# Shaping a minibinder against an NlpC/P60 protein

The surface this binder covers is made of loops, where a pair of tyrosines and a proline lie among lysine and arginine side chains. It belongs to an NlpC/P60 domain-containing protein from Candidatus Woykebacteria, and the binder is a helical protein of 93 residues. All structures and binding outcomes here come from computation, not from measurement.

Target sequence: MNRQEKTRKVVETAKKYLEVPYKRNAKFYEAPHFFNCSTFTRFVYEKIGKDLPKKAITQSMQGRKVKAKNIKIGDLVFIRGNRGYYNSQFPDGIGHVGIYVGENKIISARGRYKKVTEEKLKNYLKKEQFRVIKRFL

Starting binder: SLGDDNLTPEEILAAARELLDGLDVIEKTAGPKVGAVIRRTKKRVRATKPSQVKSLRKFLDSMIEEANDLIEDSGGEDEAAIALAALLARALA

The predicted pose of the binder on its target:
């Protein structure tokens, strides 16, 4: 599967599972019936042969860092969210991750909406929320 | 900051020993699992010599990972685990 095919598969998979219920402590084996933010990204990337780590903060430590102006479809966008996990690079915490699907839109499993949902990229790029963008493709 | 490359090993260790007060505060309300992580952290900080500050940093990173696991196990509800992870992460930042 080439990069264009992987990119299409990422978007297709993310959109296919819109509306699936959010579960905060979802286990990966509960996919695709329930997701949390990091099991959703794991599930989507598994479909293109990429094994992502279990937690959003650990996912944020892998992949290539990308500036917001260079964001491309498939990029993972990491934010503070409501509550999160910590490390020395992100001492203010990372609690949420979403997938950029183009057209200034993010798809993620979102606790606030209790489901996999679509949101505007600008909400992820707010100064108090934004942490890092990572590319795995 | 314990991550500051401009500090001497002795300065890093002194900053690490300042964590002991914050750890004591969190321990007062911690459950058994978070309390155990705190006690191991305090023991290692107290025992660390200036020549061992790189291994102390690596140890503290692993304690953050344990605290993150406890945050996850509680579904994000363990305030002591959150406070512990945040305290150590800020010290190493």
């Amino acid at each position: 599967m080439n990069r264009q095919e992987k990119t299409r598969k990422v978007v297709e998979t993310a959109k296919k599972y819109l509306e699936v219920p959010y579960k905060r402590n979802a286990k990966f084996y509960e996919a695709p019936h329930f997701f949390n933010c990091s099991t959703f990204t794991r599930f989507v990337y598994e479909k293109i042969g990429k094994d992502l780590p279990k937690k959003a903060i650990t996912q944020s430590m892998q992949g290539r860092k990308v500036k917001a102006k260079n964001i491309k479809i498939g990029d993972l966008v990491f934010i503070r969210g409501n509550r999160g996990y910590y490390n020395s690079q992100f001492p203010d915490g990372i609690g949420h991750v979403g997938i950029y699907v183009g057209e200034n839109k993010i798809i993620s499993a979102r606790g606030r909406y209790k489901k996999v949902t679509e949101e505007k990229l600008k909400n992820y790029l707010k100064k108090e929320q934004f942490r890092v963008i990572k590319r795995f493709l | 900051s314990l991550g500051d490359d401009n500090l001497t090993p002795e300065e890093i260790l002194a900053a690490a020993r300042e964590l002991l007060d914050g750890l004591d505060v969190i321990e007062k309300t911690a459950g058994p699992k978070v309390g155990a992580v705190i006690r191991r952290t305090k023991k290692r900080v107290r025992a660390t010599k200036p020549s061992q500050v790189k291994s102390l940093r690596k140890f503290l990173d692993s304690m953050i990972e344990e605290a993150n696991d406890l945050i996850e196990d509680s579904g994000g509800e363990d305030e002591a685990a959150i406070a512990l992870a945040a305290l150590l992460a800020r010290a190493l930042a």

At the outset, the binder's third helix lies against target Lys55, Tyr85 and Tyr86, the loop after it reaches target Arg24, and the fourth helix runs past target Arg83, Tyr86 and Pro91. Each design is made from the incumbent, the best design so far, and compared with it.

## I71R and E79K

What happens when binder Ile71 and Glu79 both become basic?

Computed binding goes down. Ile71 packs against target Tyr85 and Tyr86, and Glu79 forms a salt bridge with target Arg83. The variant cannot be placed reliably, but lost packing and added positive charge near an arginine are both plausible costs. The starting design remains the incumbent.

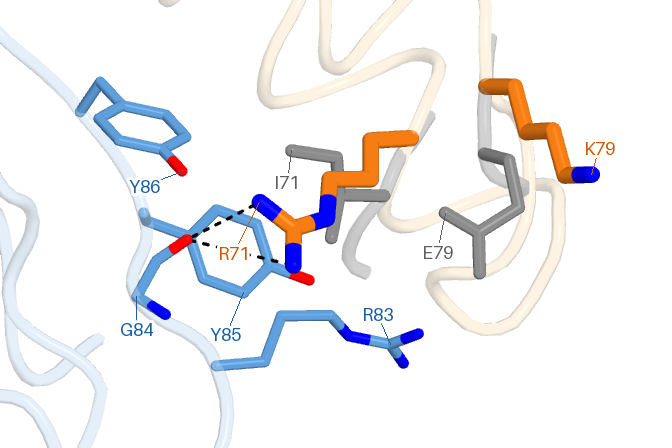
I71R and E79K near target Arg83, Tyr85 and Tyr86, with old side chains gray, new ones orange and target residues blue. Here and below, any dashes link polar atoms that lie close in one sampled model; the text follows the consensus of the predictions, so the two can differ.

## G76D and A89Q

How does the binder fare with aspartate at 76 and glutamine at 89?

Predicted binding is much weaker, and the pair is dropped. Binder Gly76 only grazes target Arg83, whereas Ala89 nestles against target Tyr86, Asn87 and Pro91. Glutamine may be too long for that spot, though no dependable pose emerges and the aspartate could also contribute.

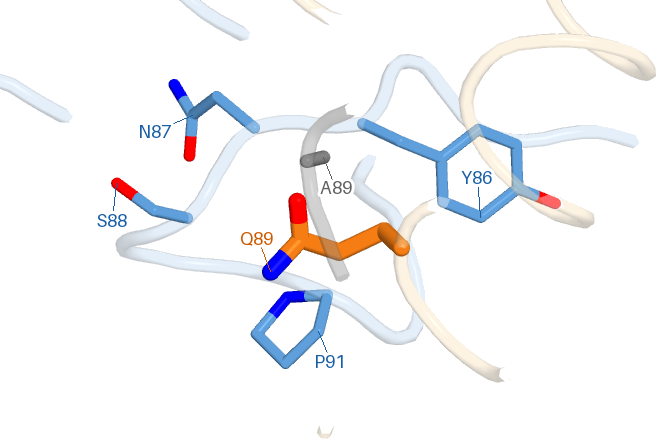
A89Q beside target Tyr86, Asn87 and Pro91.

## A86E and A93V

What comes of replacing the binder's alanines at 86 and 93?

The pair is computed to be unfavorable and is not kept. Binder Ala86 rests on target Tyr86, and binder Ala93 on target Pro91. A carboxylate may be a poor neighbor for the tyrosine ring, but the variant's position is too uncertain to show it.

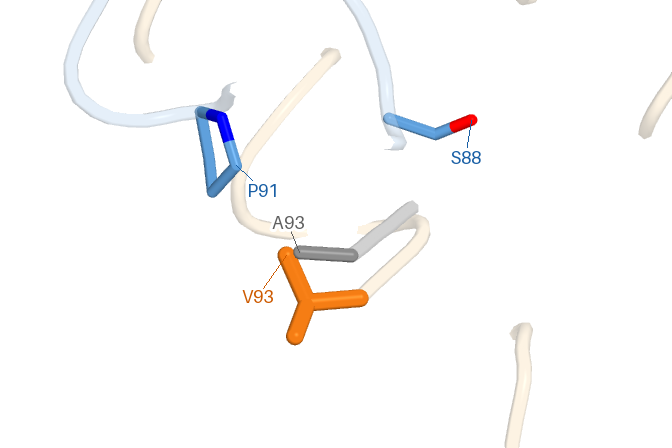
A93V near target Ser88 and Pro91.

## A85L and A89V

What is the effect of larger hydrophobic residues at binder positions 85 and 89?

Computed binding falls sharply, so both alanines stay. Each touches target Tyr86, and their small size probably lets the fourth helix approach the ring closely. Branched side chains could hold it away, although the model offers no trustworthy arrangement to confirm this.

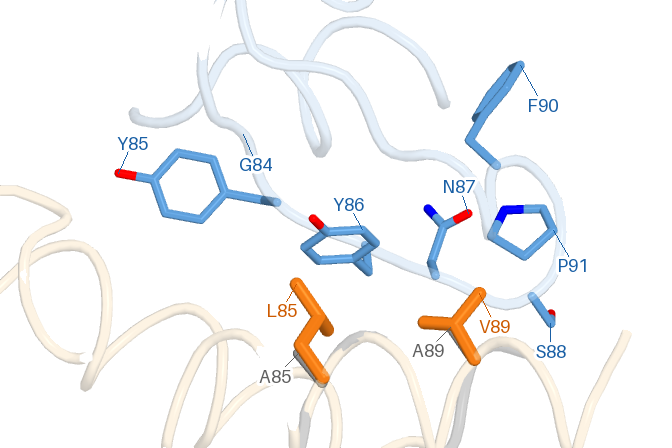
A85L and A89V, laid onto the earlier design's pose, around target Tyr86, Asn87 and Pro91.

## D69H and R90L

How does trading two charged binder residues for histidine and leucine turn out?

Predicted binding is weaker, and the incumbent stands. Binder Asp69 pairs with target Lys55, while Arg90 only brushes target Pro91 and Asp92. The new contacts are uncertain, but histidine cannot supply the negative charge that the salt bridge needs.

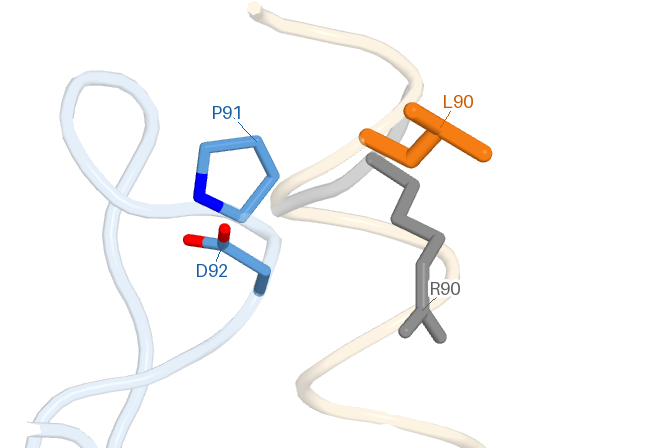
R90L near target Pro91 and Asp92.

## A86K

What does lysine do in place of binder Ala86?

Computed binding goes up, making this the new incumbent. Like the alanine, the lysine packs on target Tyr86, and its longer hydrocarbon stem may cover the ring better. Its charge also comes close to target Arg80, which should be repulsive, so the contacts explain the gain only in part.

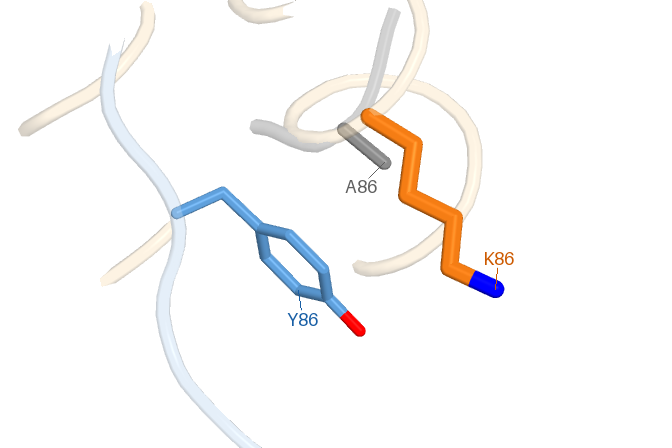
A86K against target Tyr86.

## S62M and K86P

What follows from methionine at binder position 62 and proline at 86?

The combination is computed to be strongly unfavorable and is discarded. Position 62 has no lasting target contact either way. The proline still touches target Tyr86, but binder Ile82 and Ala89 lose their packing on that ring. Proline lacks a backbone NH, so it may distort the fourth helix.

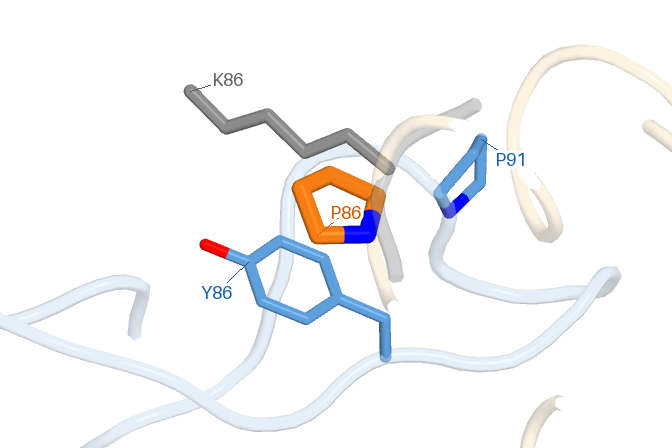
K86P beside target Tyr86 and Pro91.

## K28A and G76Y

How do alanine at binder position 28 and tyrosine at 76 affect things?

Predicted binding is stronger, and both changes are carried forward. Where the glycine hardly reached the target, binder Tyr76 packs against target Arg24, Arg83, Gly84 and Tyr85 and hydrogen bonds to Tyr85. The salt bridge from binder Glu79 to target Arg83 is lost. Position 28 stays off the interface, so the new ring is the likelier cause, though it is not tested alone.

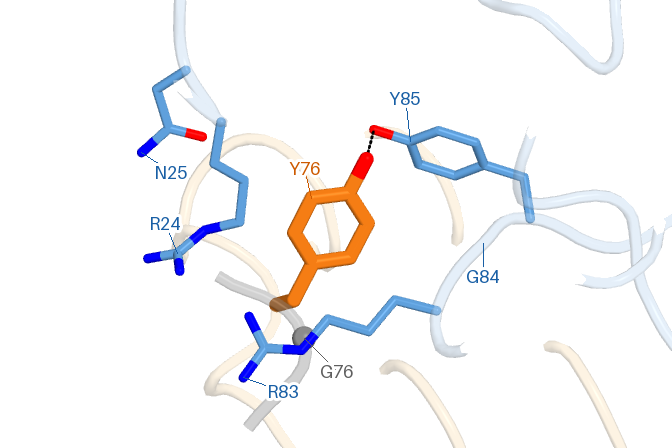
G76Y among target Arg24, Arg83, Gly84 and Tyr85.

## K86Y and R90A

What if binder Lys86 becomes tyrosine and Arg90 becomes alanine?

Computed binding drops steeply, and neither change is kept. In the incumbent, Lys86 lies on target Tyr86 and Arg90 now forms a salt bridge with target Asp92. Alanine cannot make that bridge, and a rigid ring may fit less well than lysine. No reliable pose is available to separate the two.

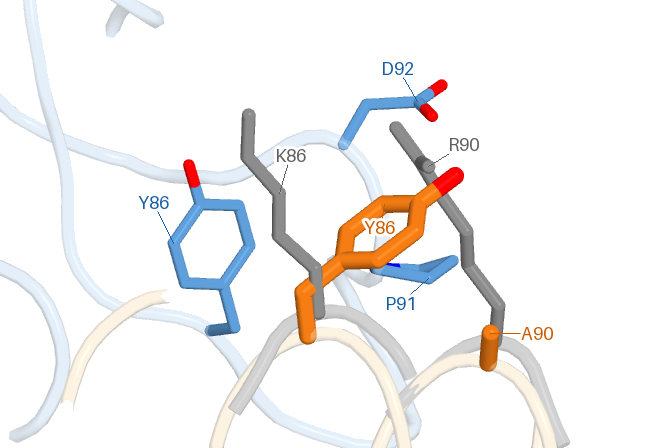
K86Y and R90A near target Tyr86, Pro91 and Asp92.

## E11Q and E72M

What is the result of neutralizing binder Glu11 and Glu72?

The pair is computed to be favorable and joins the incumbent. Met72 gives up the glutamate's salt bridges to target Lys54 and Lys55 but keeps its packing on Lys55 and Tyr85, where a flexible nonpolar chain may sit more comfortably. Target Arg24 regains a hydrogen bond from the backbone of binder Gly75 and a salt bridge with binder Glu77. Position 11 makes no steady contact, though its share is unknown.

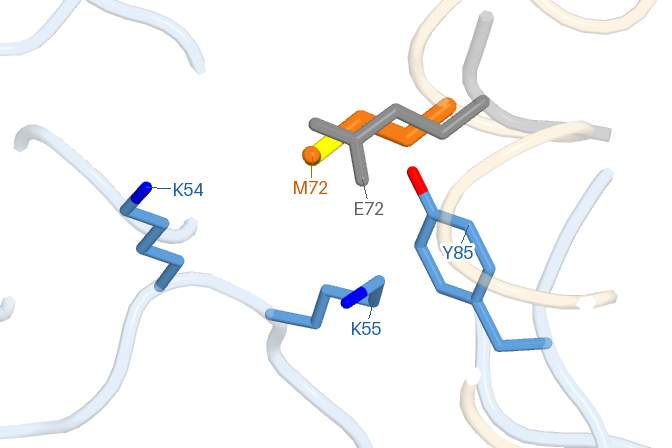
E72M beside target Lys54, Lys55 and Tyr85.

## N68L

How does leucine compare with asparagine at binder position 68?

Predicted binding is far weaker, so the asparagine stays. Asn68 packs on target Lys55 and Tyr85 and hydrogen bonds to the backbone of target Tyr86. Leucine is similar in size but cannot make that bond, a likely reason the variant finds no convincing placement.

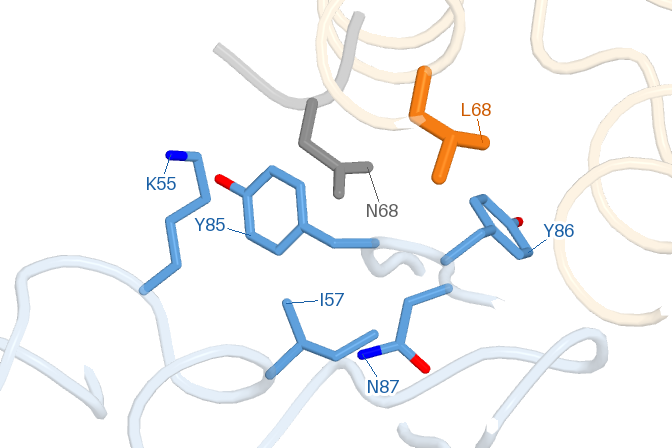
N68L, laid onto the earlier design's pose, near target Lys55, Tyr85 and Tyr86.

## Y76W and L92N

What do tryptophan at binder position 76 and asparagine at 92 bring?

Computed binding goes up, and this design becomes the incumbent. Trp76 covers the same target residues as the tyrosine, but hydrogen bonds to the backbone of target Gly84 instead of to Tyr85. Position 92 skims target Ser88 before and after, and binder Asp61 gains a hydrogen bond to that serine. The broader ring plausibly helps, but the two changes are not separated.

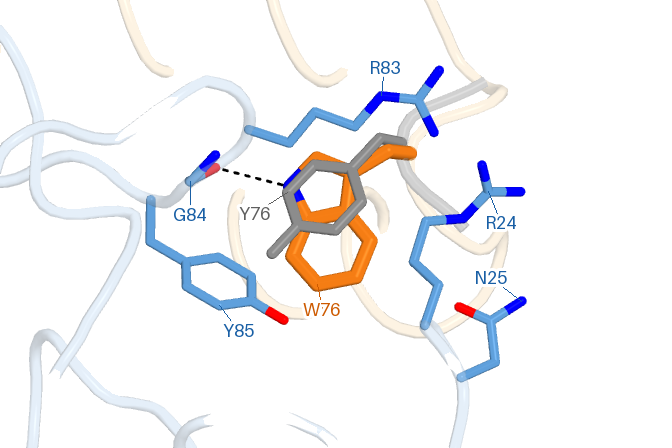
Y76W among target Arg24, Arg83, Gly84 and Tyr85.

## D61E and E65R

How does the third helix respond to glutamate at 61 and arginine at 65?

Predicted binding is weaker, and the incumbent is retained. Binder Glu61 keeps the hydrogen bond to target Ser88, while Arg65 loses the glutamate's faint touch on target Asn87. Further along, binder Asn68 and Met72 come off target Lys55, and Ile71 comes off target Tyr85, suggesting that the helix shifts.

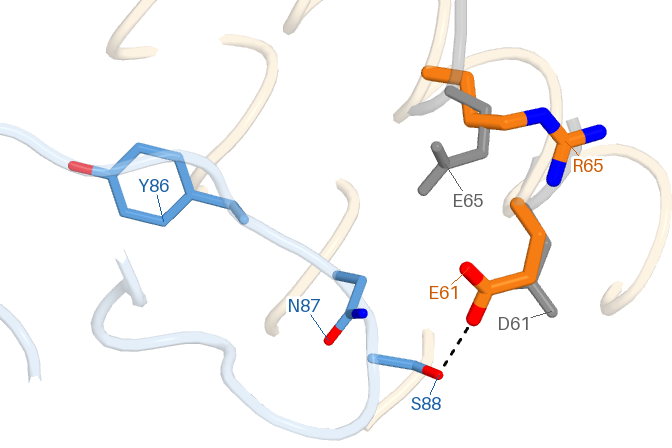
D61E and E65R near target Asn87 and Ser88.

## D61H and N68Y

What happens with aromatic side chains at binder positions 61 and 68?

Together they are computed to be highly unfavorable and are rejected. They replace residues that hydrogen bond to target Ser88 and the backbone of target Tyr86. The resulting pose is uncertain, but tyrosine is probably too large to reproduce the asparagine's bond.

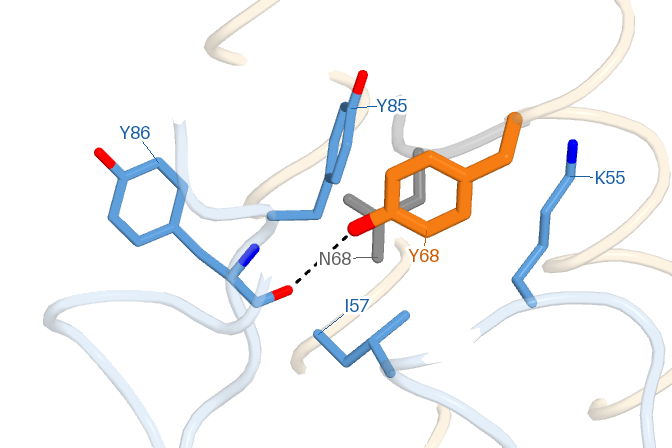
N68Y near target Lys55, Tyr85 and Tyr86.

## I82V and A89L

What about shrinking binder residue 82 while enlarging 89?

Computed binding goes down a long way, and the incumbent holds. Ile82 by now has little contact with target Tyr86, whereas Ala89 still fits against target Tyr86, Asn87 and Pro91. Without a dependable pose, crowding at 89 is an inference, but it also fits the glutamine and valine designs.

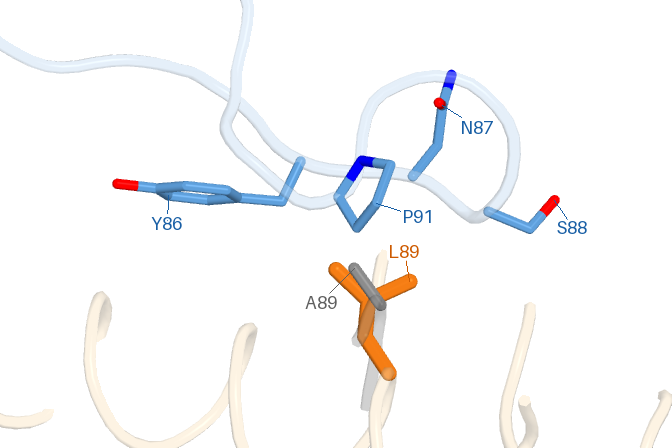
A89L beside target Tyr86, Asn87 and Pro91.

## N68D and K86L

How do aspartate at binder position 68 and leucine at 86 perform?

Predicted binding is much weaker, so both are set aside. Aspartate has asparagine's shape but lacks its amide hydrogen bond donor, which the backbone of target Tyr86 may need. Losing the lysine that lies on this tyrosine could also matter, and the variant's contacts cannot be resolved.

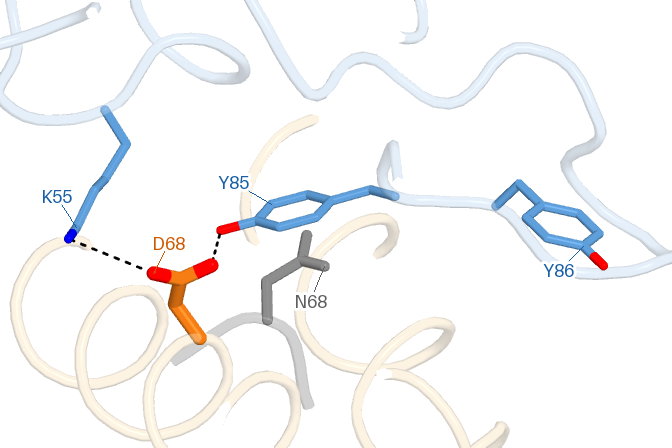
N68D near target Lys55, Tyr85 and Tyr86.

## G75S and E77Q

What comes of serine and glutamine on either side of binder Trp76?

Computed binding falls substantially, and the loop stays as it is. Ser75 only grazes target Arg24, and Gln77 trades the salt bridge with Arg24 for packing and a hydrogen bond on target Arg83. Binder Trp76 loses both its packing and its bond to target Gly84, and Asn68 leaves target Lys55. Either the glycine's flexibility or the glutamate's charge may help seat this loop.

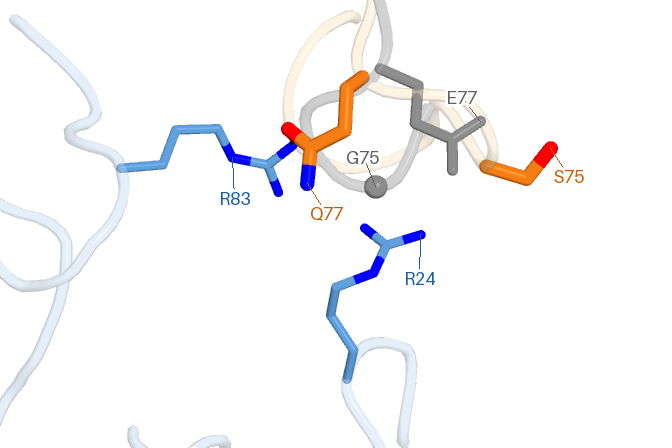
G75S and E77Q near target Arg24 and Arg83, with the old binder laid onto the new pose.

## A93V

What does valine at the binder's tip do on its own?

Predicted binding is about the same, and the alanine is kept. Valine packs on target Pro91 as before, while binder Asp61 loses its bond to target Ser88. This points to A86E as the costlier half of the earlier pair, although the binder has changed since then.

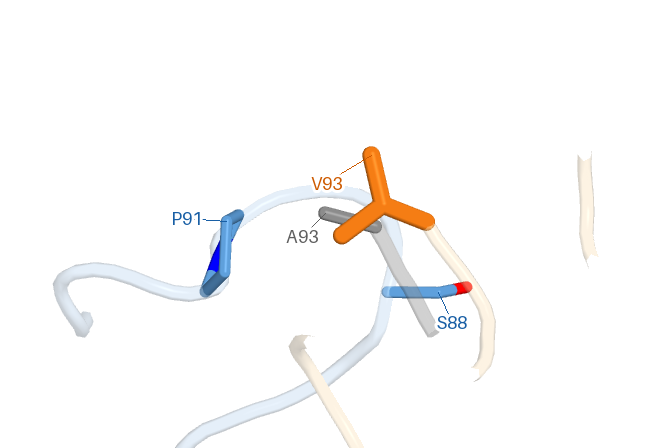
A93V beside target Ser88 and Pro91.

## I64V

What is the effect of trimming binder Ile64 to valine?

Computed binding is essentially unchanged, so the incumbent stays. Both residues pack on target Asn87. Binder Met72 picks up target Lys54 and Asn92 settles against target Ser88, while Trp76 loses its packing on target Gly84. These shifts may offset one another.

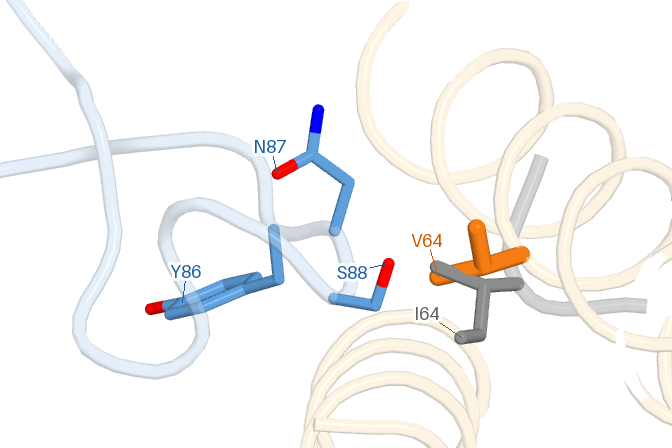
I64V near target Tyr86, Asn87 and Ser88.

## The resulting design

The best design carries E11Q, K28A, E72M, G76W, A86K and L92N. Its predicted binding is far stronger than the starting binder's, and its interface is modelled with confidence.

Final binder: SLGDDNLTPEQILAAARELLDGLDVIEATAGPKVGAVIRRTKKRVRATKPSQVKSLRKFLDSMIEEANDLIMDSGWEDEAAIALAKLLARANA

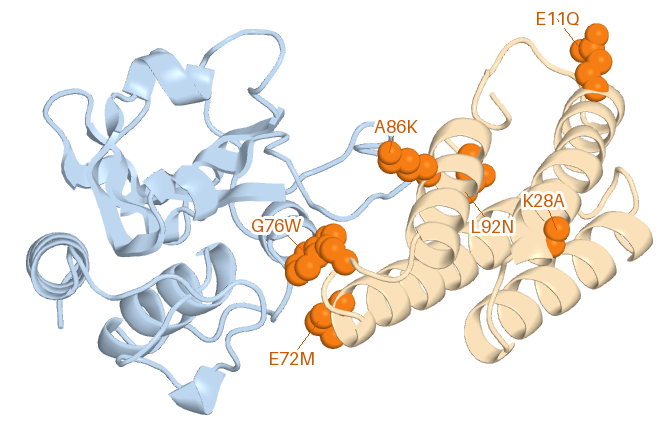
The whole final complex, with the target pale blue, the binder pale orange and side chains that differ from the start as orange spheres.

## What this target wants from a binder

The predictions favor close packing around target Tyr85 and Tyr86. Binder Ile71 and Met72 provide nonpolar cover, Asn68 bonds to the target backbone, and small alanines at 85 and 89 sit alongside the flexible Lys86. A large aromatic residue at 76, with tryptophan in the best design, lies against target Arg24, Arg83, Gly84 and Tyr85.

Around this core, the favored design pairs binder Asp69 with target Lys55, Glu77 with target Arg24, and Arg90 with target Asp92. Not every salt bridge is needed, since computed binding rises in designs that lose those of binder Glu72 and Glu79. Binder positions 64 and 93 tolerate valine.

The predictions argue against replacing binder Asn68, enlarging Ala89, putting proline in the fourth helix, or altering the residues flanking Trp76. Only the warning about Asn68 rests on a change made alone; the others are inferred from pairs.